Designing a minibinder against YabP

The target is YabP, a sporulation protein from Bacillota, or possibly one domain of it.

Target sequence: MEDKIIQILSLENRERLNITGVEKVDNFNDEVVILSTNKGKLTIKGINLTINKLNVDEGKITTNGQINSLIYTENNKEKVGLIKKLFR

The starting minibinder, 88 residues long: DRAYSYLLAVYPEGDKYILDLEIFIYDKDNLDEPVGPLPMRGIGKSEKQLLKIIETVKNIFRQNKIKYSDKDFELREKGAVVESPINN

Computed backbone of the complex, before any changes:
């Protein structure tokens, strides 16, 4: 399973975005799509954005519209430890 | 082959409209145990945006052959959740 965790992102003409590895759609409307993915949070901003296709098995999403920005951010750095030591 | 069900809530919160969706995936050989839901949240700043969000979800359902009722998308109070039957 983990040997084949490959995220593919393709952007055609700044109008059609395909992305795999999506675990959650945190926010979507016609101006923004925010995804939690296996490679971090992806924020897509644009105009007339739609999610045109969703393959739930693969976490594959196709978004259409005028795409103005694509920004990956690092997800939370999970700090192992200090607060979890307090659980008994 | 796959079967699907969903939990859907469409409600106002503050000055916004929220659509919360979870799609559950079933192996037809094991309908008792879904495989990983894909959670989605749409956030509209107006009824016009909410209608676009709703149409996006309906398109996703049609593309995945997930049967739905238009009544499931009616605006309800927060906490009201529609649960679909399992379908394919």
């Amino acid at each position: 399973m983990e040997d084949k965790i490959i995220q593919i992102l393709s952007l055609e003409n700044r109008e059609r975005l395909n992305i795999t590895g999506v675990e959650k759609v945190d926010n979507f409307n016609d101006e923004v799509v925010i995804l939690s993915t296996n490679k971090g949070k992806l924020t897509i901003k644009g105009i007339n954005l739609t999610i045109n296709k969703l393959n739930v098995d693969e976490g594959k999403i196709t978004t259409n519209g005028q795409i103005n920005s694509l920004i990956y951010t690092e997800n939370n750095k999970e700090k192992v430890g200090l607060i979890k030591k307090l659980f008994r | 082959d796959r079967a699907y069900s969903y939990l859907l809530a469409v409600y106002p919160e503050g000055d916004k409209y929220i659509l919360d969706l979870e799609i559950f995936i079933y192996d037809k050989d094991n309908l008792d145990e879904p495989v990983g839901p894909l959670p989605m949240r749409g956030i509209g700043k107006s009824e016009k945006q909410l209608l676009k969000i709703i149409e996006t979800v309906k398109n996703i359902f049609r593309q995945n052959k997930i049967k739905y009722s238009d009544k499931d998308f009616e605006l309800r109070e927060k906490g009201a959740v529609v649960e679909s039957p399992i379908n394919n």

The site spans two stretches of YabP, Val22 to Asp30 and Ile51 to Gly59. The binder's third strand pairs with the backbone of target Val25 and Phe28, while its first helix runs from target Asp30 past Phe28 to Leu54. Nothing here is measured: all structures and effects on binding are a model's predictions. Each design adds mutations to the template, the best binder so far, so every mutated residue belongs to the binder.

1. Problem: What happens with tyrosine in place of Arg41, arginine in place of Gln49 and alanine in place of Ile60? Arg41 pairs with the target backbone, Gln49 hydrogen-bonds to target Asp30, and Ile60 rests against target Ile51 and Leu54. Solution: Computed binding goes down sharply, and no reliable pose emerges. Alanine may leave a hydrophobic gap, but the mutations cannot be separated.

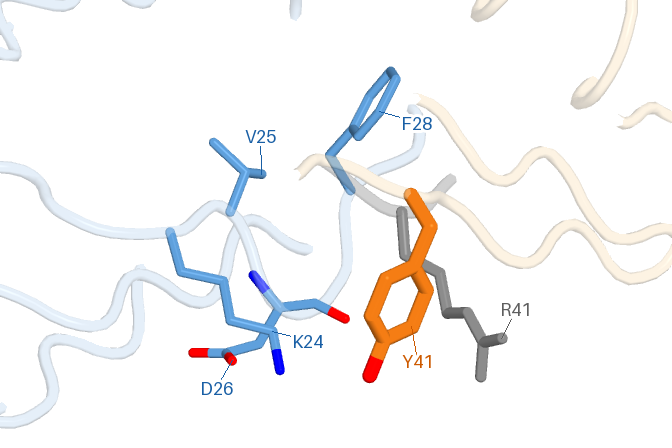
Tyrosine (orange) in place of Arg41 (gray), overlaid on the template's pose, with target Lys24, Val25, Asp26 and Phe28 in blue. The close-ups each come from a single predicted structure, whose polar contacts are dashed; only those that persist from model to model count as bonds in the text.

2. Problem: What about methionine in place of Ile23, tryptophan in place of Met40 and lysine in place of Ile53? On the target, Ile23 touches Val56, Met40 touches Val25 and Phe28, and Ile53 touches Phe28 and Asn29. Solution: This is expected to be a far weaker binder, with no dependable placement. Extra bulk or a buried charge beside target Phe28 could be responsible.

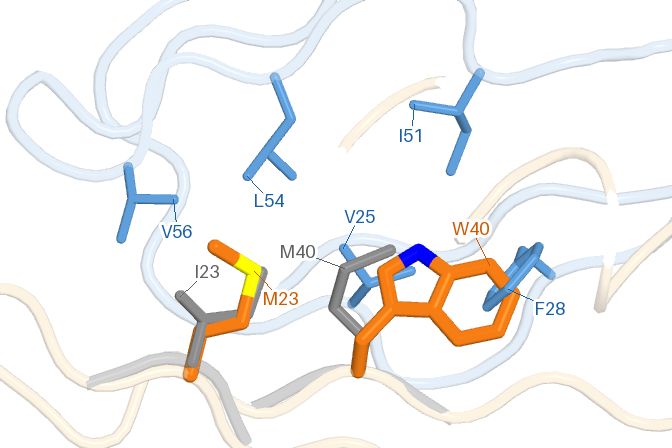
Tryptophan in place of Met40 and methionine in place of Ile23, overlaid on the template's pose near target Val25, Phe28 and Val56.

3. Problem: How does the binder fare with glutamate in place of Pro37 and arginine in place of Gln49? Pro37, on the third strand, has no lasting contact; Gln49, on the helix, hydrogen-bonds to target Asp30. Solution: The pair is predicted to strengthen binding, and this design becomes the template. Arg49 forms salt bridges with target Asp30 and Glu31, while Glu37 only grazes target Glu23, so charge pairing is the likelier cause.

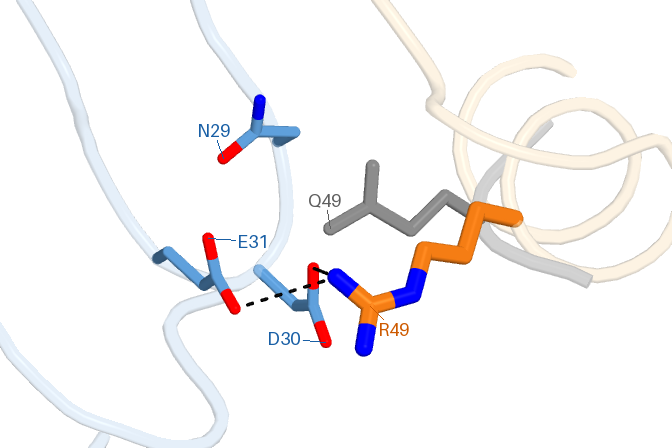
Arginine in place of Gln49, with target Asn29, Asp30 and Glu31.

4. Problem: What if those two side chains, beside target Glu23 and the Asp30/Glu31 pair, change again, with alanine in place of Glu37 and lysine in place of Arg49? Solution: Computed binding holds about level, and the template stays. Lys49 still bridges to target Asp30, suggesting that either positive side chain serves.

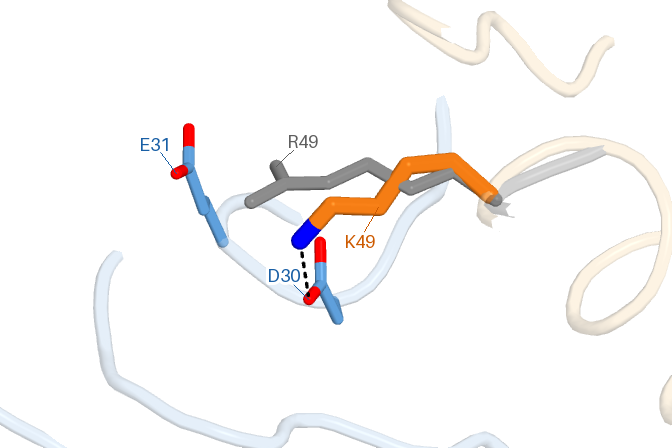
Lysine in place of Arg49, with target Asp30 and Glu31.

5. Problem: What comes of phenylalanine in place of Leu38, lysine in place of Arg41 and alanine in place of Gly42? Leu38 contacts target Glu23, Leu54 and Val56, Arg41 pairs with the target backbone, and Gly42 skims target Phe28. Solution: Predicted binding is about the same, so nothing is kept. Phe38 also reaches target Val22, Lys24 and Val25, and Ala42 meets Phe28, but lost backbone bonds to Phe28 may offset this packing.

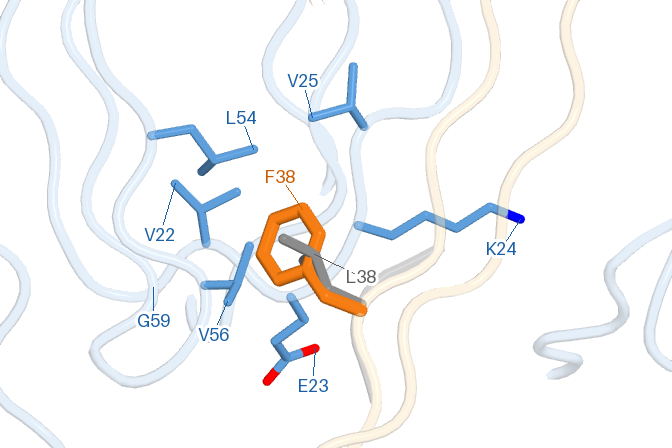
Phenylalanine in place of Leu38, with target Val22 to Val25, Leu54 and Val56.

6. Problem: What about glutamate in place of Pro12, lysine in place of Arg41 and arginine in place of Ile43? Pro12 has no regular partner, the other two bond to the target backbone, and Ile43 also lies against target Asn27. Solution: Little change in binding is expected, and the template stands. Arg43 adds hydrogen bonds to target Asp26 and Asn27, perhaps worth little because water competes for them.

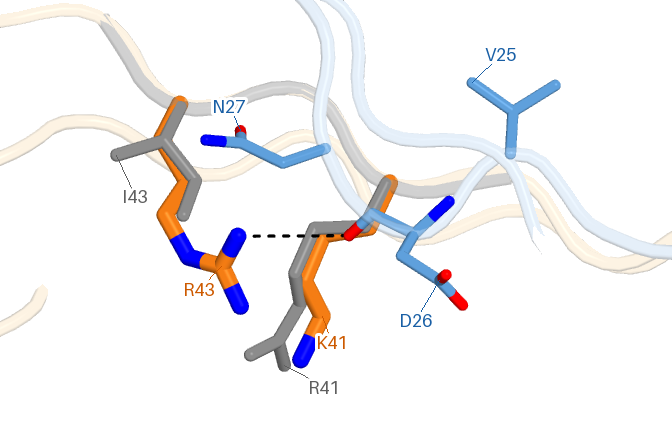
Arginine in place of Ile43 and lysine in place of Arg41, with target Val25, Asp26 and Asn27.

7. Problem: What follows from tyrosine in place of Arg2, leucine in place of Ile25 and glutamate in place of Pro39? On the target, Arg2 bridges to Asp57, Ile25 touches Val56, and Pro39 lies against Lys24 while pairing with Val25. Solution: These mutations are expected to hurt badly. Glu39 gains a salt bridge to target Lys24, but Tyr2 cannot keep the one to Asp57. That loss, or the loss of proline's rigidity, may outweigh the gain.

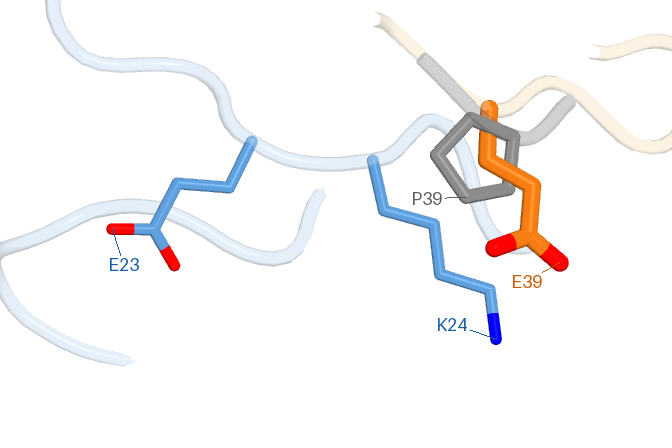
Glutamate in place of Pro39, with target Glu23 and Lys24.

8. Problem: How about asparagine in place of Arg2, tryptophan in place of Pro39 and methionine in place of Ile60? The old side chains meet target Asp57, Lys24 and Leu54, respectively. Solution: The set is computed to be strongly unfavorable. Trp39 spreads over target Lys24 to Asp26 and Leu82, while Asn2 only hydrogen-bonds to Asp57. Again, the missing charge or proline is a plausible cause.

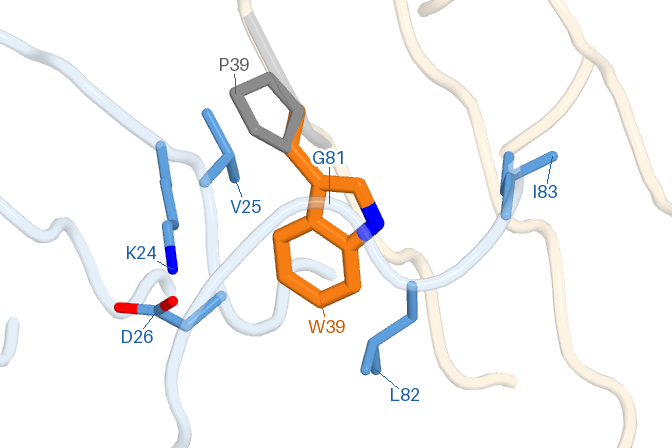
Tryptophan in place of Pro39, with target Lys24, Val25, Asp26 and Leu82.

9. Problem: What happens with asparagine in place of Tyr4, glutamine in place of Arg41 and tyrosine in place of Thr56? Tyr4 hydrogen-bonds to target Asp57, Arg41 pairs with the target backbone, and Thr56, on the helix, touches target Phe28. Solution: Computed binding goes down steeply. Asn4 loses contact, Gln41 loses the backbone bond to target Phe28, and Tyr56 extends to target Asn29, Leu49 and Thr50. The binder shifts, possibly to accommodate the large ring.

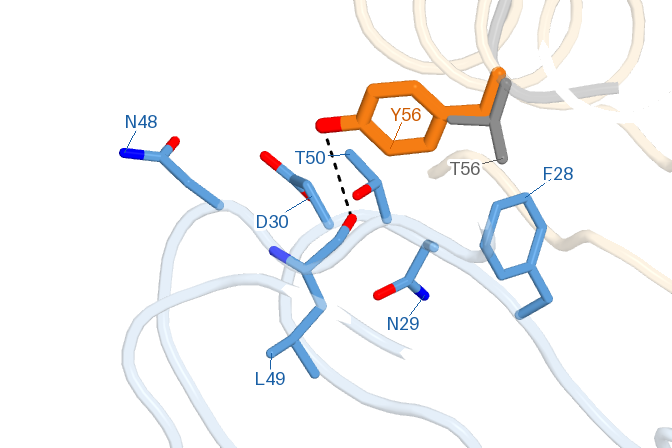
Tyrosine in place of Thr56, with target Phe28, Asn29, Leu49 and Thr50.

10. Problem: What about asparagine in place of Lys45, lysine in place of Val57 and aspartate in place of Gln63? On the target, Lys45 bridges to Glu31, Val57 brushes Phe28, and Gln63 bonds to the backbone of Asn52 and Leu54. Solution: The design is expected to be a much weaker binder and finds no convincing pose. Removing polar links or putting a charge near target Phe28 might explain it.

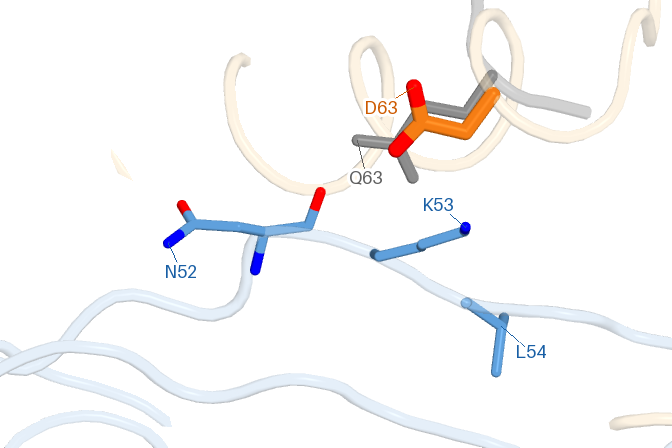
Aspartate in place of Gln63, with target Asn52, Lys53 and Leu54.

11. Problem: What comes of valine in place of Leu21, methionine in place of Leu38 and aspartate in place of Ser46? Only Leu38 consistently touches the target, at Glu23, Leu54 and Val56. Solution: Computed binding goes up, and all three mutations enter the template. Met38 keeps those partners and adds target Val22. Its flexible chain may fit this patch better, though the other mutations could contribute indirectly.

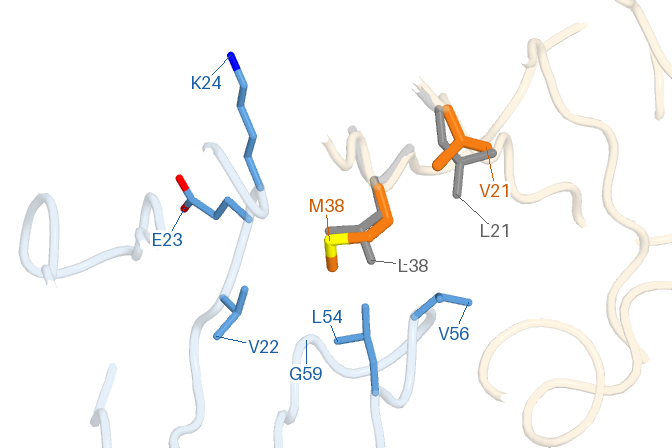
Methionine in place of Leu38 and valine in place of Leu21, with target Val22, Glu23, Leu54 and Val56.

12. Problem: How does the third strand take arginine in place of Pro39 and phenylalanine in place of Met40? Pro39 lies against target Lys24, and Met40 spans target Val25, Phe28 and Leu54. Solution: The pair is predicted to weaken binding greatly. Arg39 sits near the likewise positive Lys24, and Phe40 retains only Val25, so both repulsion and poorer packing are plausible.

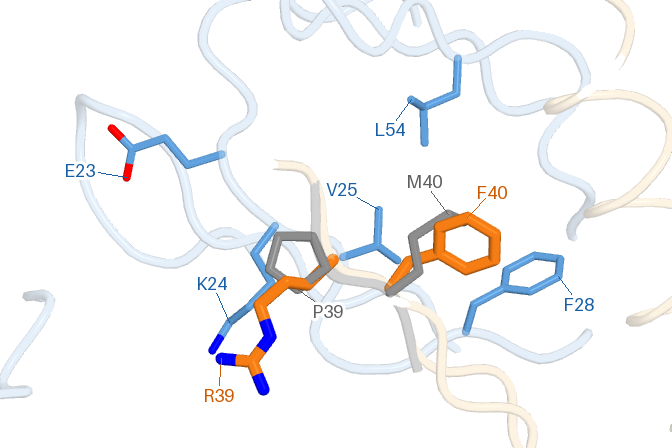
Arginine in place of Pro39 and phenylalanine in place of Met40, with target Lys24, Val25, Phe28 and Leu54.

13. Problem: What follows from leucine in place of Ile25, serine in place of Arg41 and methionine in place of Arg49? Ile25 touches target Val56 and Asp57, Arg41 pairs with the target backbone, and Arg49 bridges to target Asp30. Solution: This is expected to hurt a great deal. Leu25 and Ser41 keep their contacts, but neutral Met49 merely leans on target Asn29, making the lost salt bridge a likely contributor.

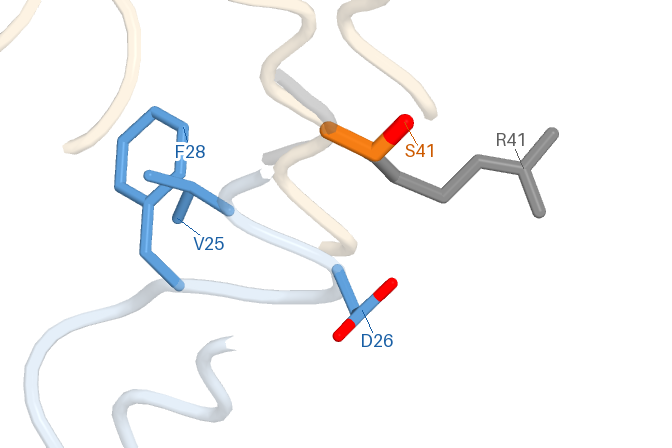
Serine in place of Arg41, with target Val25, Asp26 and Phe28.

14. Problem: What about asparagine in place of Arg2, tyrosine in place of Ile25 and glutamine in place of Asn64? On the target, Arg2 bridges to Asp57, Ile25 touches Val56 and Asp57, and Asn64 bonds to the backbone of Leu54 and Val56. Solution: Computed binding goes down. Tyr25 keeps its partners, Gln64 loses the backbone bonds, and Asn2 trades the salt bridge for a hydrogen bond. Weaker polar anchoring may be the cost.

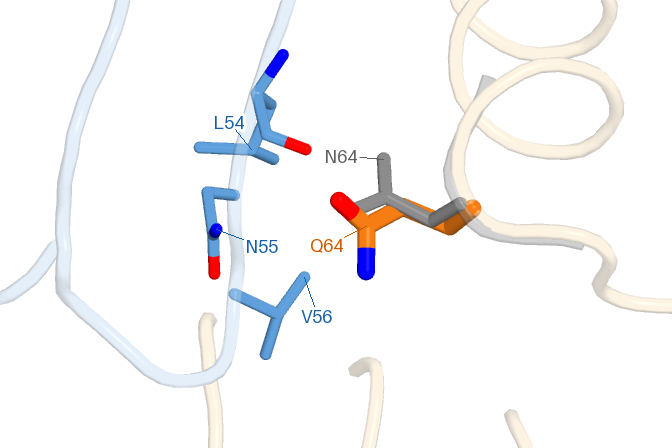
Glutamine in place of Asn64, with target Leu54, Asn55 and Val56.

15. Problem: What happens with valine in place of Ile23, leucine in place of Thr56 and methionine in place of Ile66? Both isoleucines graze target Val56, and Thr56 rests on target Phe28. Solution: The combination is computed to be highly unfavorable. Val23 and Met66 lose touch, while Leu56 reaches target Phe28 and Thr50. Binder Met40 comes off Phe28, hinting that leucine disturbs the packing there.

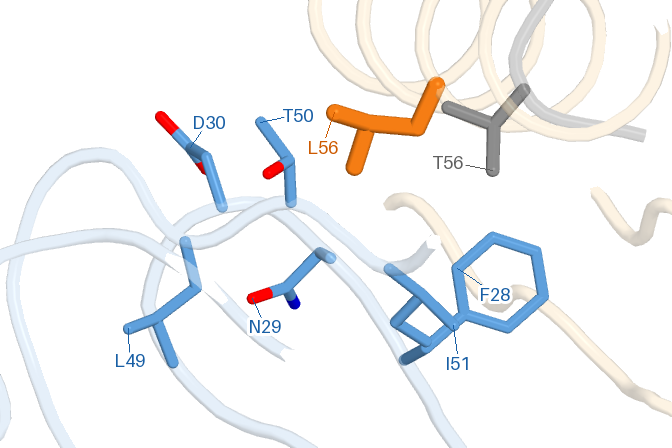
Leucine in place of Thr56, with target Phe28, Thr50 and Ile51.

16. Problem: How about lysine in place of Tyr4 and asparagine in place of Ile43? Tyr4 contacts target Val56 and Asp57, and Ile43's side chain lies on target Asn27. Solution: Computed binding hardly moves, and the template is retained. Asn43 hydrogen-bonds to target Asn27 and Asn29. Lys4 gains a salt bridge to target Asp57 as binder Arg2 loses its own, probably an even trade.

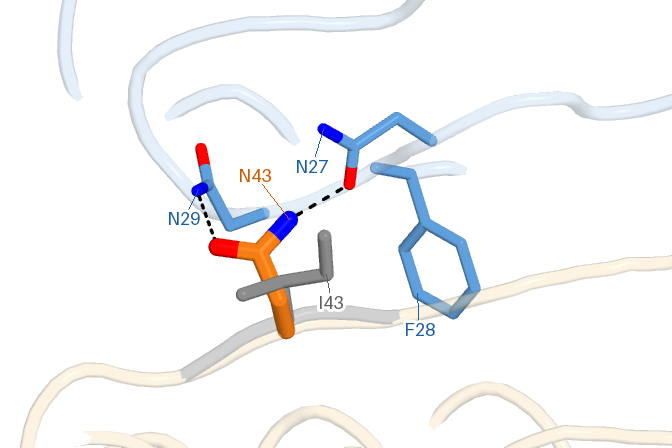
Asparagine in place of Ile43, with target Asn27, Phe28 and Asn29.

17. Problem: What comes of lysine in place of Gly42 and valine in place of Thr56? Both old residues touch target Phe28, the glycine only lightly. Solution: A far weaker binder is expected. Lys42 presses on target Phe28 and Asn29, while binder Val56 and Met40 lose contact with Phe28 and Ile43 loses its backbone bond there. The long lysine may crowd them out.

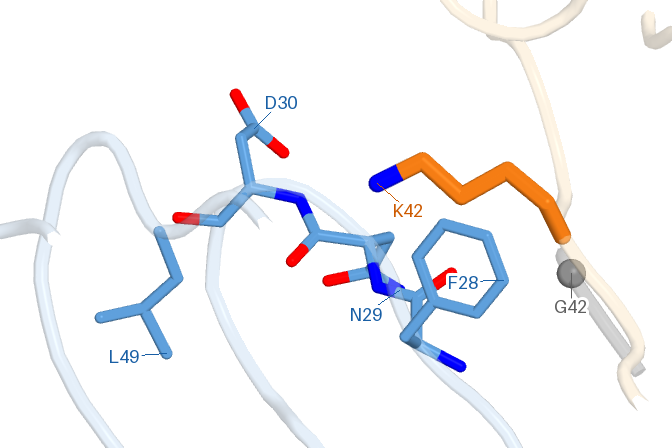
Lysine in place of Gly42, with target Phe28, Asn29, Asp30 and Leu49.

18. Problem: What follows from serine in place of Arg41 and tryptophan in place of Asn64? Both old residues bond to the target backbone, Arg41 at Val25 and Phe28, Asn64 at Leu54 and Val56. Solution: The pair is predicted to weaken binding severely. Trp64 covers target Leu54 to Val56 but drops the bond to Val56, and Ser41 stays paired. Tryptophan's bulk or serine's modest strand preference could be responsible.

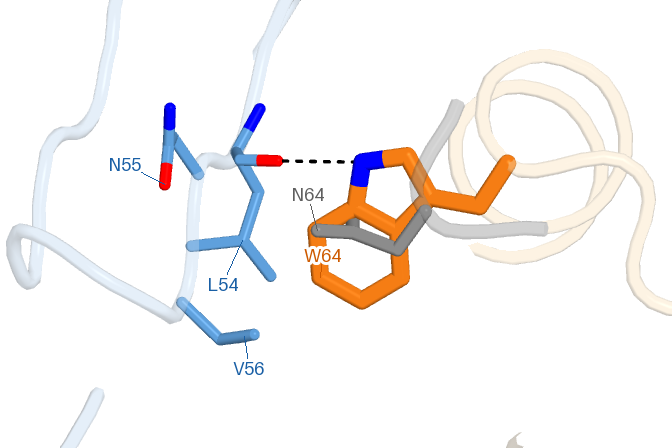
Tryptophan in place of Asn64, with target Leu54, Asn55 and Val56.

19. Problem: What about asparagine in place of Tyr4 and leucine in place of Asn64? Tyr4 hydrogen-bonds to target Asp57, and Asn64 to the backbone of target Leu54 and Val56. Solution: Predicted binding is roughly unchanged, and neither mutation is kept. Those hydrogen bonds vanish, so they appear dispensable, perhaps because Leu64 compensates by nestling against target Leu54.

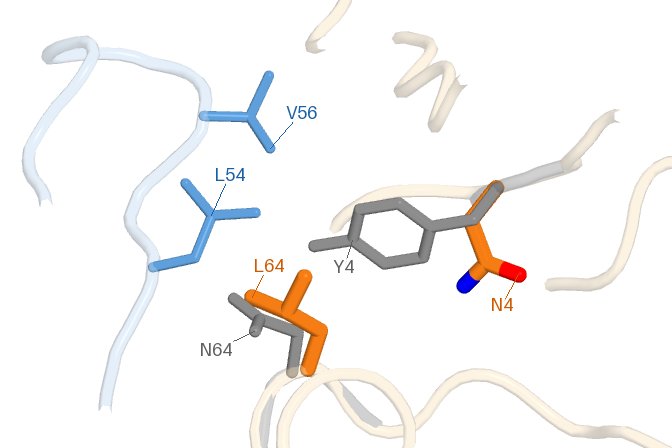
Leucine in place of Asn64 and asparagine in place of Tyr4, with target Leu54 and Val56.

The best overall is design 11, which is expected to be a far stronger binder than the start and has a confidently predicted interface. Its new residues are Val21, Glu37, Met38, Asp46 and Arg49.

Final sequence: DRAYSYLLAVYPEGDKYILDVEIFIYDKDNLDEPVGEMPMRGIGKDEKRLLKIIETVKNIFRQNKIKYSDKDFELREKGAVVESPINN

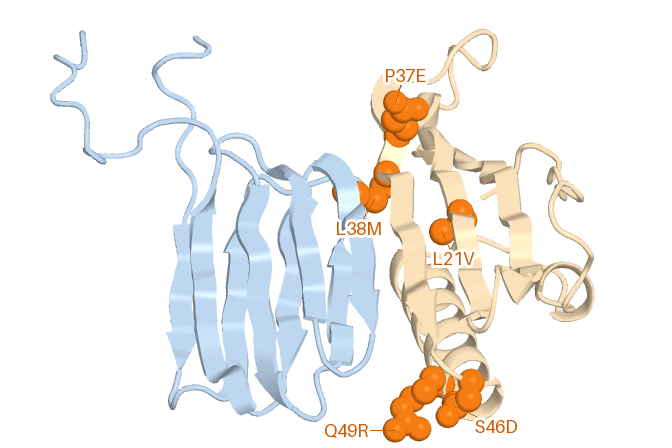
The final complex, with the target pale blue, the binder pale orange and side chains that differ from the start as orange spheres.

So what does YabP want? Since mutations always come in groups here, preferences at single positions are inferences. The predictions favor a strand paired with target Val25 and Phe28 through the backbone of binder positions 39, 41 and 43. Alongside it they favor flexible hydrophobic side chains: Met38 against target Val22, Leu54 and Val56, and Met40 against target Val25, Phe28 and Leu54. From the helix, binder Ile53, Thr56 and Val57 surround target Phe28, Ile60 covers target Leu54, and Gln63 bonds to the target backbone.

At the edges, the predictions favor positive charges facing target Asp30 and Asp57, supplied by binder position 49 and by position 2 or 4. There is some freedom elsewhere on the binder: position 41 tolerates lysine, 43 arginine or asparagine, and 64 leucine.

The predictions argue against replacing binder Pro39 or Thr56, putting an aromatic ring at 40 or serine at 41, and bringing lysine close to target Phe28. Extra contacts alone are a poor guide, since several bulky replacements touch more of YabP in designs whose computed binding is much weaker.